The target is PhoU, a phosphate-specific transport system accessory protein from a Clostridia bacterium: MELSRADARRMGGAYHVLSDIERVGDHAQNIAEYAQRCRTGTVVFSQEAIAELQQLTALVDEILDLSFSYYMKEIDLDLAAIEEKEEHIDELVAQFSANHVTRLNDNRCNAESGLIFSEILTDLERVADHAFNIAQAARNHR

The starting binder is a nanobody, numbered sequentially along its chain: DVQLVESGGGLVQPGGSLRLSCAASESIDGSFYMAWYRQGPGEQRELVAVIDDGPDSGYADSVKGRFTISRDNAKNMVYLLMSNLRPEDTAVYYCNRFFSQPWGQGTQVTVSS

Computed backbone of the complex, before any changes:
């Protein structure tokens, strides 16, 4: 196998953002563990909470892919556009946290599942933050 | 589940133009980017252009200045206007929500004399 010039640049750029990539991996591992507990029935969420997590996960997947595409110079998108996505994710995390508190106060979610929901929100917010950091590092890689 | 159908491909001479269309079965959440991709013979699928629900767009270097992505939310349509086409642009073109699945059948663009 031989490396192209583009592959060599990707490897060099990855060196500069390794801590962000590692932290994304750590959060993804936490989220995968929680998903397994949902599949085994240990954790139970309302349909509203599931819809919230599905929406947020889709947006976090998007910002990861946008940030990686920006980092790899696959698209010439303004960094400010990626930052807007990160800000939108932060707004949704705040909104879903507030909805979560309402559900707990209304006894629509048990305390154990509620803690897991909050931890998933935190992990997703952190992934989005690291995604933006990766994109930002590519701008500075100039 | 939103269904996306690409159309508008065809055979065109170098230097020619085509407009590709992407019809969505229902309104697409404006929070997400829409994208055009392409896959040439024996190549990996590659990103061509992205657009949000406003005027913000991004392009691959290979098509910048020649291709324009646009979106008509009232019609649930995404377009790719391709100008000054080159033989290297020969590919099956796909529309989708950015990095989403599943992929449609695409529309073939062939640039040849």
């Amino acid at each position: 196998m031989e490396l192209s010039r583009a592959d060599a640049r990707r490897m060099g750029g990855a060196y500069h953002v390794l801590s962000d990539i590692e932290r994304v991996g750590d959060h993804a591992q936490n989220i995968a563990e929680y998903a397994q507990r949902c599949r085994t029935g240990t954790v139970v969420f309302s349909q509203e909470a599931i819809a919230e997590l599905q929406q947020l996960t889709a947006l976090v997947d998007e910002i990861l892919d946008l940030s990686f595409s920006y980092y790899m110079k696959e698209i010439d998108l303004d960094l400010a556009a990626i930052e807007e996505k990160e800000e939108h994710i932060d707004e949704l995390v705040a909104q879903f946290s507030a909805n979560h508190v309402t559900r707990l106060n209304d006894n629509r979610c048990n305390a154990e599942s509620g803690l897991i929901f909050s931890e998933i929100l935190t992990d997703l917010e952190r992934v989005a933050d690291h995604a933006f950091n990766i994109a930002q590092a590519a701008r500075n890689h100039r | 589940d939103v269904q996306l159908v690409e159309s508008g491909g065809g055979l065109v001479q170098p230097g020619g133009s085509l407009r590709l269309s992407c019809a969505a079965s229902e309104s697409i959440d404006g929070s997400f980017y829409m994208a055009w991709y392409r896959q040439g013979p024996g190549e990996q699928r590659e990103l061509v252009a992205v657009i949000d629900d406003g005027p913000d767009s991004g392009y691959a270097d290979s098509v910048k200045g020649r291709f324009t992505i646009s979106r008509d939310n009232a019609k649930n349509m995404v377009y790719l206007l391709m100008s000054n086409l080159r033989p290297e642009d020969t590919a099956v073109y796909y529309c989708n929500r950015f990095f989403s699945q599943p992929w449609g059948q695409g529309t073939q663009v062939t640039v040849s004399s």

The site combines helical surface with a loop from E74 to L77. Its greasy residues (L59, L66, I75, L77) lie among acids (E62, D65, D76, E84) and the basic K85. All structures and binding changes here come from computation, not experiment. Each round mutates the best design so far and is judged against it.

Problem: In the binder, F32 (CDR1) rests on the target's A58, L59 and E62, while in CDR2, V50 meets target I75 and G58 grazes target D76 and L77. How would a version with F32->L + V50->R + G58->D compare?

Solution: Its predicted affinity is far lower, and no reliable bound structure emerges. Losing a ring and putting charges beside the target's greasy, acidic loop could each contribute.

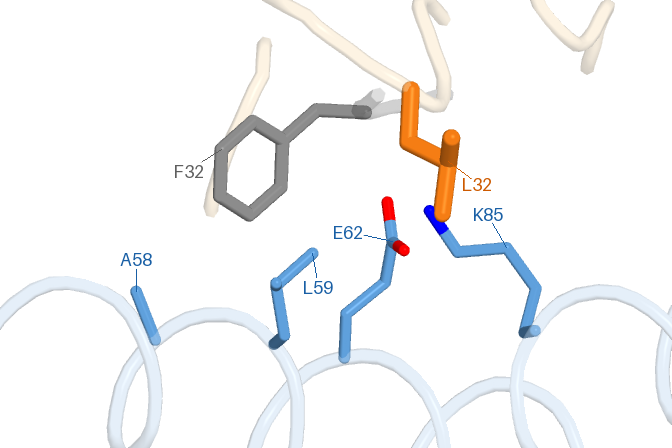
F32->L, overlaid on the earlier pose near target A58, L59, E62 and K85, with the old side chain gray, the new one orange and the target blue. Throughout, dashed lines are the polar contacts of just the one model drawn; the text goes by what most predictions agree on, which may be fewer bonds.

Problem: Binder Y33 (CDR1) lies against target L66, L77 and K85, its backbone hydrogen-bonded to target E62. Binder S57 (CDR2) skims the target loop. Y33->F + S57->A: keep or toss?

Solution: Keep; predicted binding improves. F33 retains those contacts except L77, and neighboring F32 shifts toward target K85 and H88. Shedding hydroxyls may suit this leucine-rich surface, though either mutation could be responsible. Both carry forward.

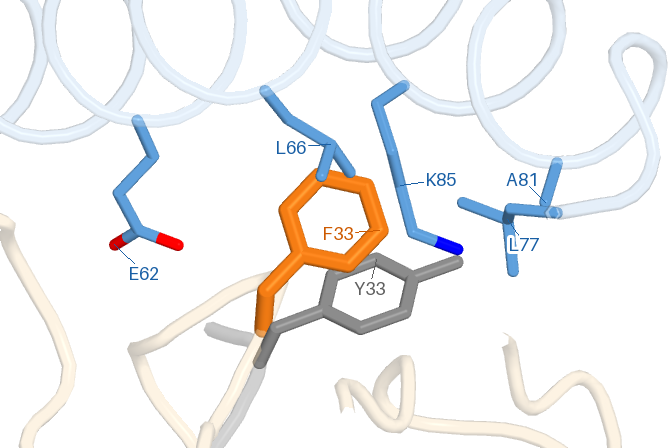
Y33->F with target E62, L66, L77 and K85.

Problem: In the binder's CDR3, F99 touches target D65 and S100 has no steady partner. Which way does affinity move with F99->Y + S100->L?

Solution: Sharply downward, in the prediction, with no convincing pose. The added bulk may disturb CDR3, but the contacts don't settle it.

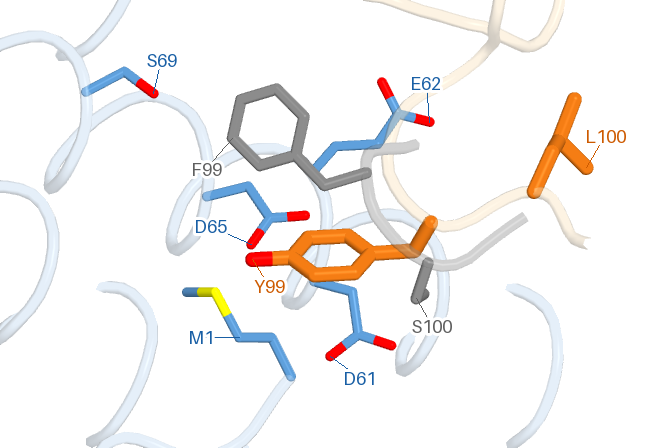
F99->Y + S100->L, overlaid on the earlier pose near target D61, E62 and D65.

Problem: Binder F32 now sits against target L59, K85, H88 and I89, and F98 (CDR3) against target E62. Is F32->W + F98->L a good idea?

Solution: Bad idea; computed binding plunges and the pose becomes uncertain. Tryptophan may be too large for its slot, or leucine a poor substitute for a flat ring.

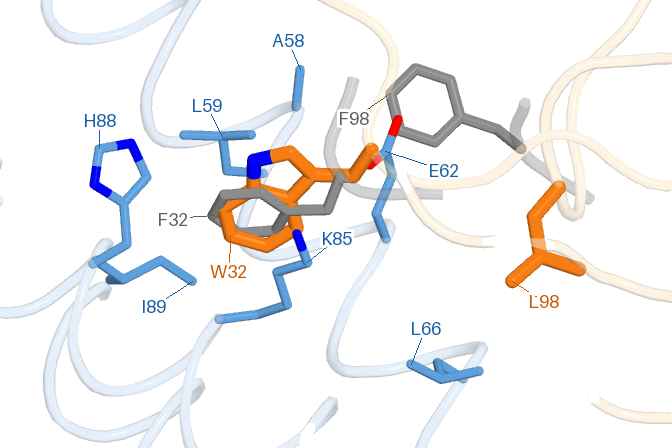
F32->W + F98->L with target L59, E62, L66 and H88.

Problem: Binder G30 (CDR1) brushes target L59 and E62, near F32 with its contacts to target L59, K85, H88 and I89. How would G30->S + F32->A compare?

Solution: Expected affinity is much lower. S30 finds no steady partner and A32 only grazes target E62, so the lost ring packing is a likely cause.

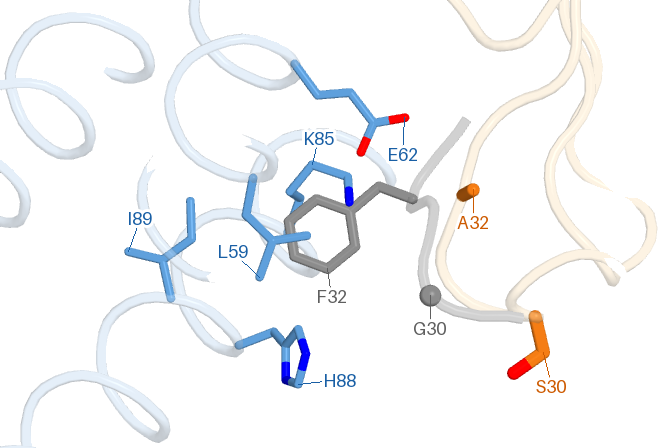
G30->S + F32->A with target L59, E62, K85 and H88.

Problem: In the binder's CDR2, D53 forms a salt bridge with target K85, and Y59 makes a backbone-to-backbone hydrogen bond with target D76. Keep or toss D53->N + Y59->E?

Solution: Toss; modelled binding worsens greatly, with no dependable pose. Glutamate could still make that backbone bond, so the tyrosine may instead matter for supporting the binder's own structure.

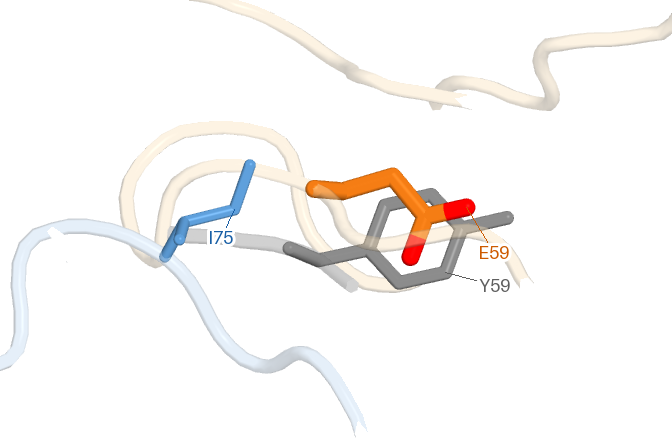
Y59->E beside target I75.

Problem: Binder D56 (CDR2) touches target A81, close to the like charges of target D78 and E84. F32 still contacts target L59, K85, H88 and I89. Where does F32->V + D56->R send affinity?

Solution: Far downward, by prediction. R56 gains a salt bridge to target E84, but V32 hardly reaches the target, and binder D52 and D53 lose their bridges to target K85. One new charge pair apparently cannot cover those losses.

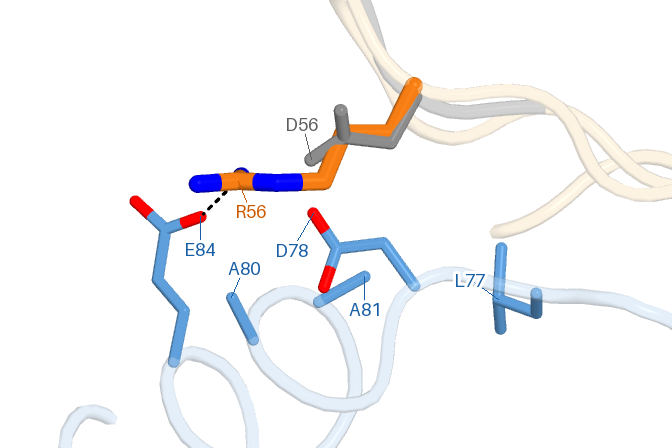
D56->R with target D78, A80, A81 and E84.

Problem: Binder D53 pairs with target K85, while S100 and Q101 in CDR3 make no lasting contact. Good idea or bad: D53->G + S100->A + Q101->E?

Solution: Neither, really; predicted binding holds about steady, and the mutations are left behind. None of the new residues engages the target, suggesting that the D53 salt bridge is dispensable.

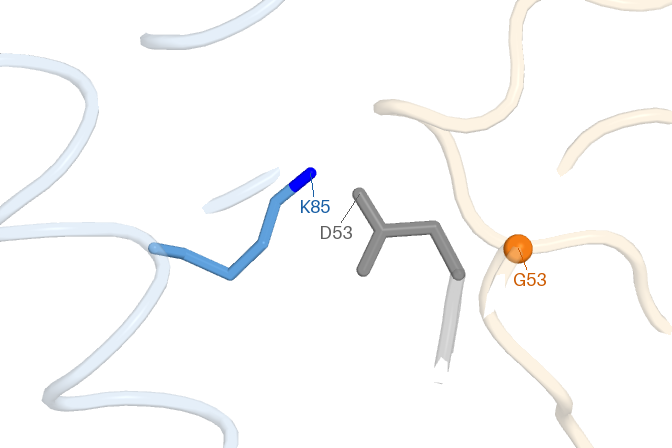
D53->G near target K85.

Problem: Binder G30 lightly touches target L59 and E62, and F98 leans on target E62. How would G30->R + F98->L fare?

Solution: Computed affinity is far lower. R30 has no steady partner, L98 meets target L66 instead, and binder F32 leaves target K85 and H88. Losing the ring at 98 or glycine's flexibility at 30 might explain it.

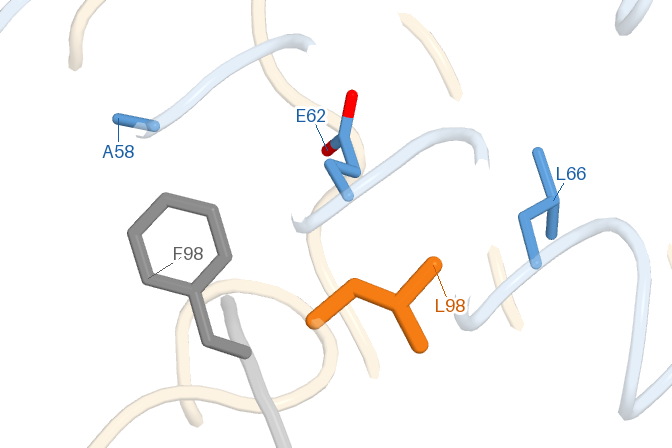
F98->L with target A58, E62 and L66.

Problem: Binder S31 (CDR1) grazes target E62, D56 sits on target A81 near the acids D78 and E84, and Q101 has no steady contact. S31->N + D56->N + Q101->E: keep or toss?

Solution: Keep; predicted binding improves, and all three carry forward. N31 makes a backbone hydrogen bond to target K85, N56 hydrogen-bonds to target E84, and E101 stays unengaged. Binder F32 returns to target A58 and E62. Replacing repulsion with a hydrogen bond at 56 plausibly helps, though that mutation isn't isolated.

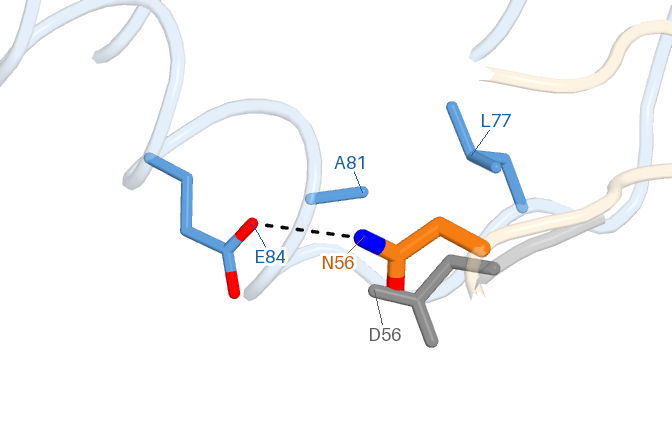
D56->N with target L77, A81 and E84.

Problem: Binder F33 nestles among target E62, L66, L77 and K85, and G58 skirts target D76 and L77. Which way does affinity go with F33->D + G58->K?

Solution: Steeply down in the model, which finds no trustworthy pose. Aspartate probably fits badly between leucines and beside an acid, and lysine may crowd the glycine's spot.

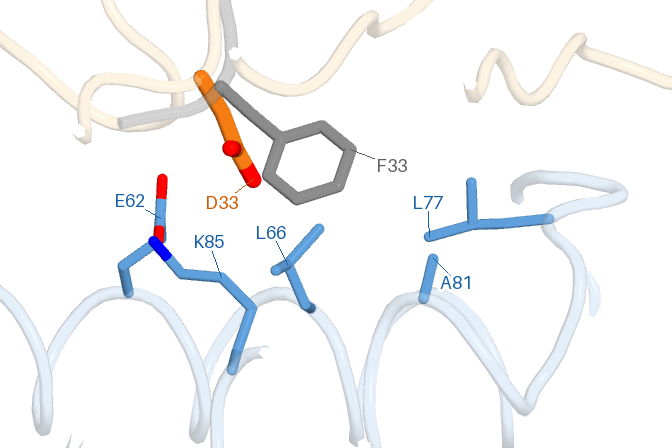
F33->D, overlaid on the earlier pose near target E62, L66, L77 and K85.

Problem: Binder F98 now covers target D65 and L66, and F99 touches target D61. Is F98->A + F99->Q a good move?

Solution: No; expected binding drops heavily, and the binder cannot be placed with confidence. Removing both rings likely leaves CDR3 little to hold the helix with.

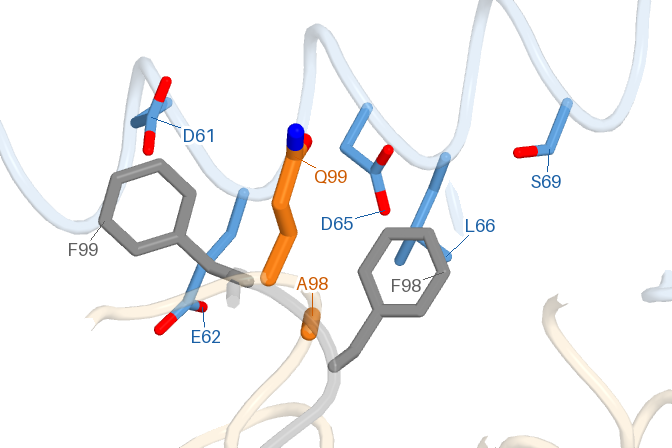
F98->A + F99->Q with target D61, D65 and L66.

Problem: Binder Y59 bonds to the backbone of target D76, and F98 rests on target D65 and L66. How would Y59->N + F98->Q compare?

Solution: Predicted affinity is much lower, without a credible pose. Glutamine is presumably poor cover for target L66, and losing the tyrosine may add to the cost.

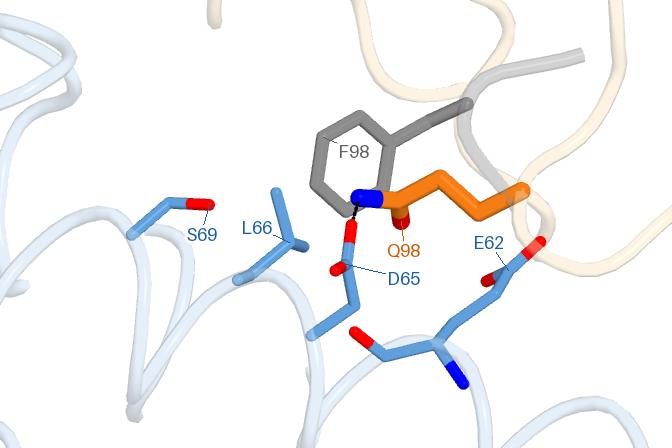
F98->Q with target E62, D65 and L66.

Problem: Binder F33 and F98 both contact target L66, while A57 just reaches target L77. Keep or toss F33->K + A57->T + F98->W?

Solution: Toss; computed binding is far worse and no clear pose forms. Lysine brings charge to a greasy patch, and tryptophan may overfill it.

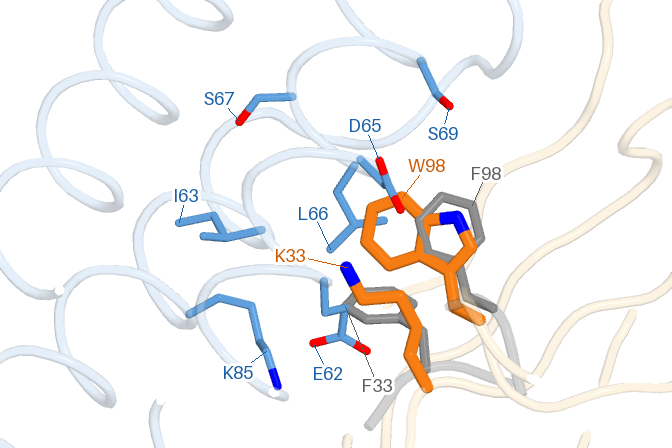
F33->K + F98->W, overlaid on the earlier pose near target E62, D65, L66 and K85.

Problem: Binder G54 (CDR2) has no steady contact, and F99 lies against target D61. Where does affinity head with G54->D + F99->A?

Solution: Upward, in the prediction, so both mutations stay. A99 tucks against target D65, suggesting that no ring is needed here. D54 lands near the like charge of target E84, so the contacts don't readily explain the gain.

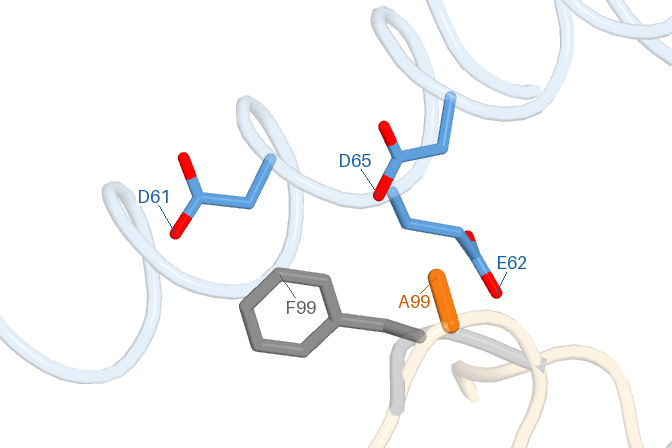
F99->A with target D61, E62 and D65.

Problem: Binder F33 contacts target L66, L77 and K85, Y59 bonds to target D76, and F98 covers target D65 and L66. Good idea or bad: F33->N + Y59->N + F98->L?

Solution: Bad idea; modelled binding falls a long way, leaving no reliable pose. With these rings gone, too little hydrophobic surface probably remains.

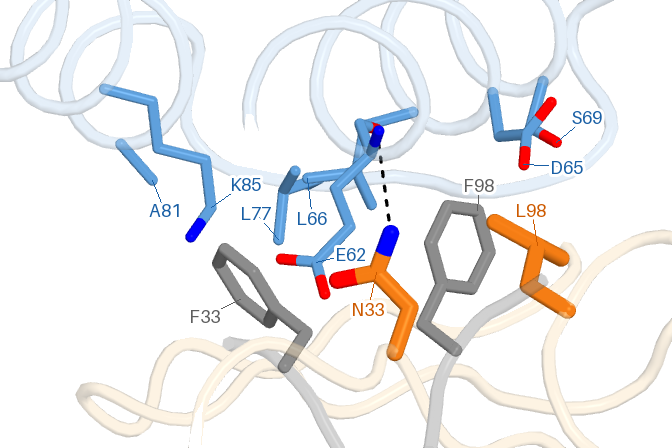
F33->N + F98->L with target D65, L66, L77 and K85.

Problem: Binder F32 sits on target A58, L59 and E62, F33 on target L66, L77 and K85, and N56 hydrogen-bonds to target E84. How would F32->S + F33->V + N56->F compare?

Solution: Predicted affinity is far lower. S32 scarcely touches the target, and V33 keeps the backbone bond to target E62 but loses the leucines. F56 reaches target L77, A81 and K85, yet seemingly cannot replace the CDR1 rings.

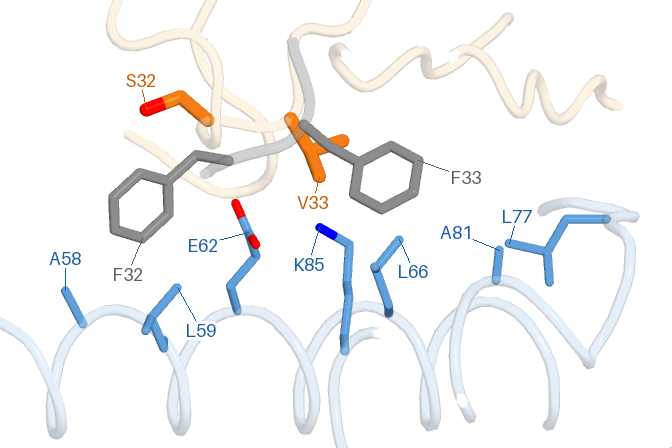
F32->S + F33->V with target L59, E62, L66 and L77.

The best design overall carries S31->N + Y33->F + G54->D + D56->N + S57->A + F99->A + Q101->E. It is predicted to bind far better than the start, with a confidently modelled interface: DVQLVESGGGLVQPGGSLRLSCAASESIDGNFFMAWYRQGPGEQRELVAVIDDDPNAGYADSVKGRFTISRDNAKNMVYLLMSNLRPEDTAVYYCNRFASEPWGQGTQVTVSS

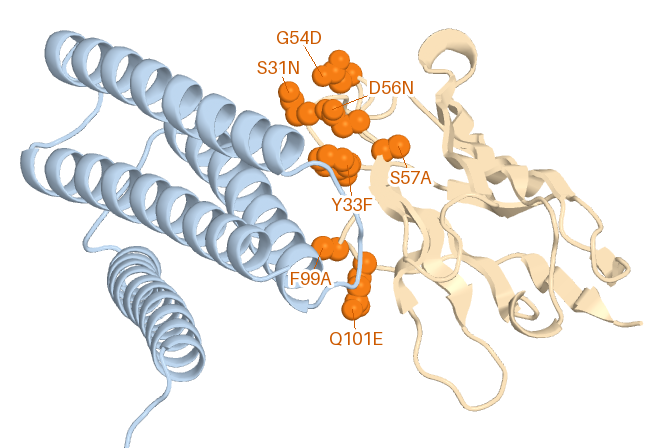
The whole final complex, with the target pale blue, the binder pale orange and the changed side chains as orange spheres.

So what does PhoU want? The predictions favor phenylalanines at binder positions 32, 33 and 98, covering target L59, L66 and L77. Along the target loop, they favor keeping binder L47 and V50 against I75, with binder Y59 and K64 holding D76. At the edges, the favored design has asparagines at 31 and 56 bonding to target K85 and E84, and a small alanine at 99.

Avoid shrinking, enlarging or charging the central phenylalanines, and be wary of replacing Y59. Every such variant fared far worse in the model, although each carried other mutations too. On this charged surface, the predictions appear to reward well-fitted rings more than extra salt bridges.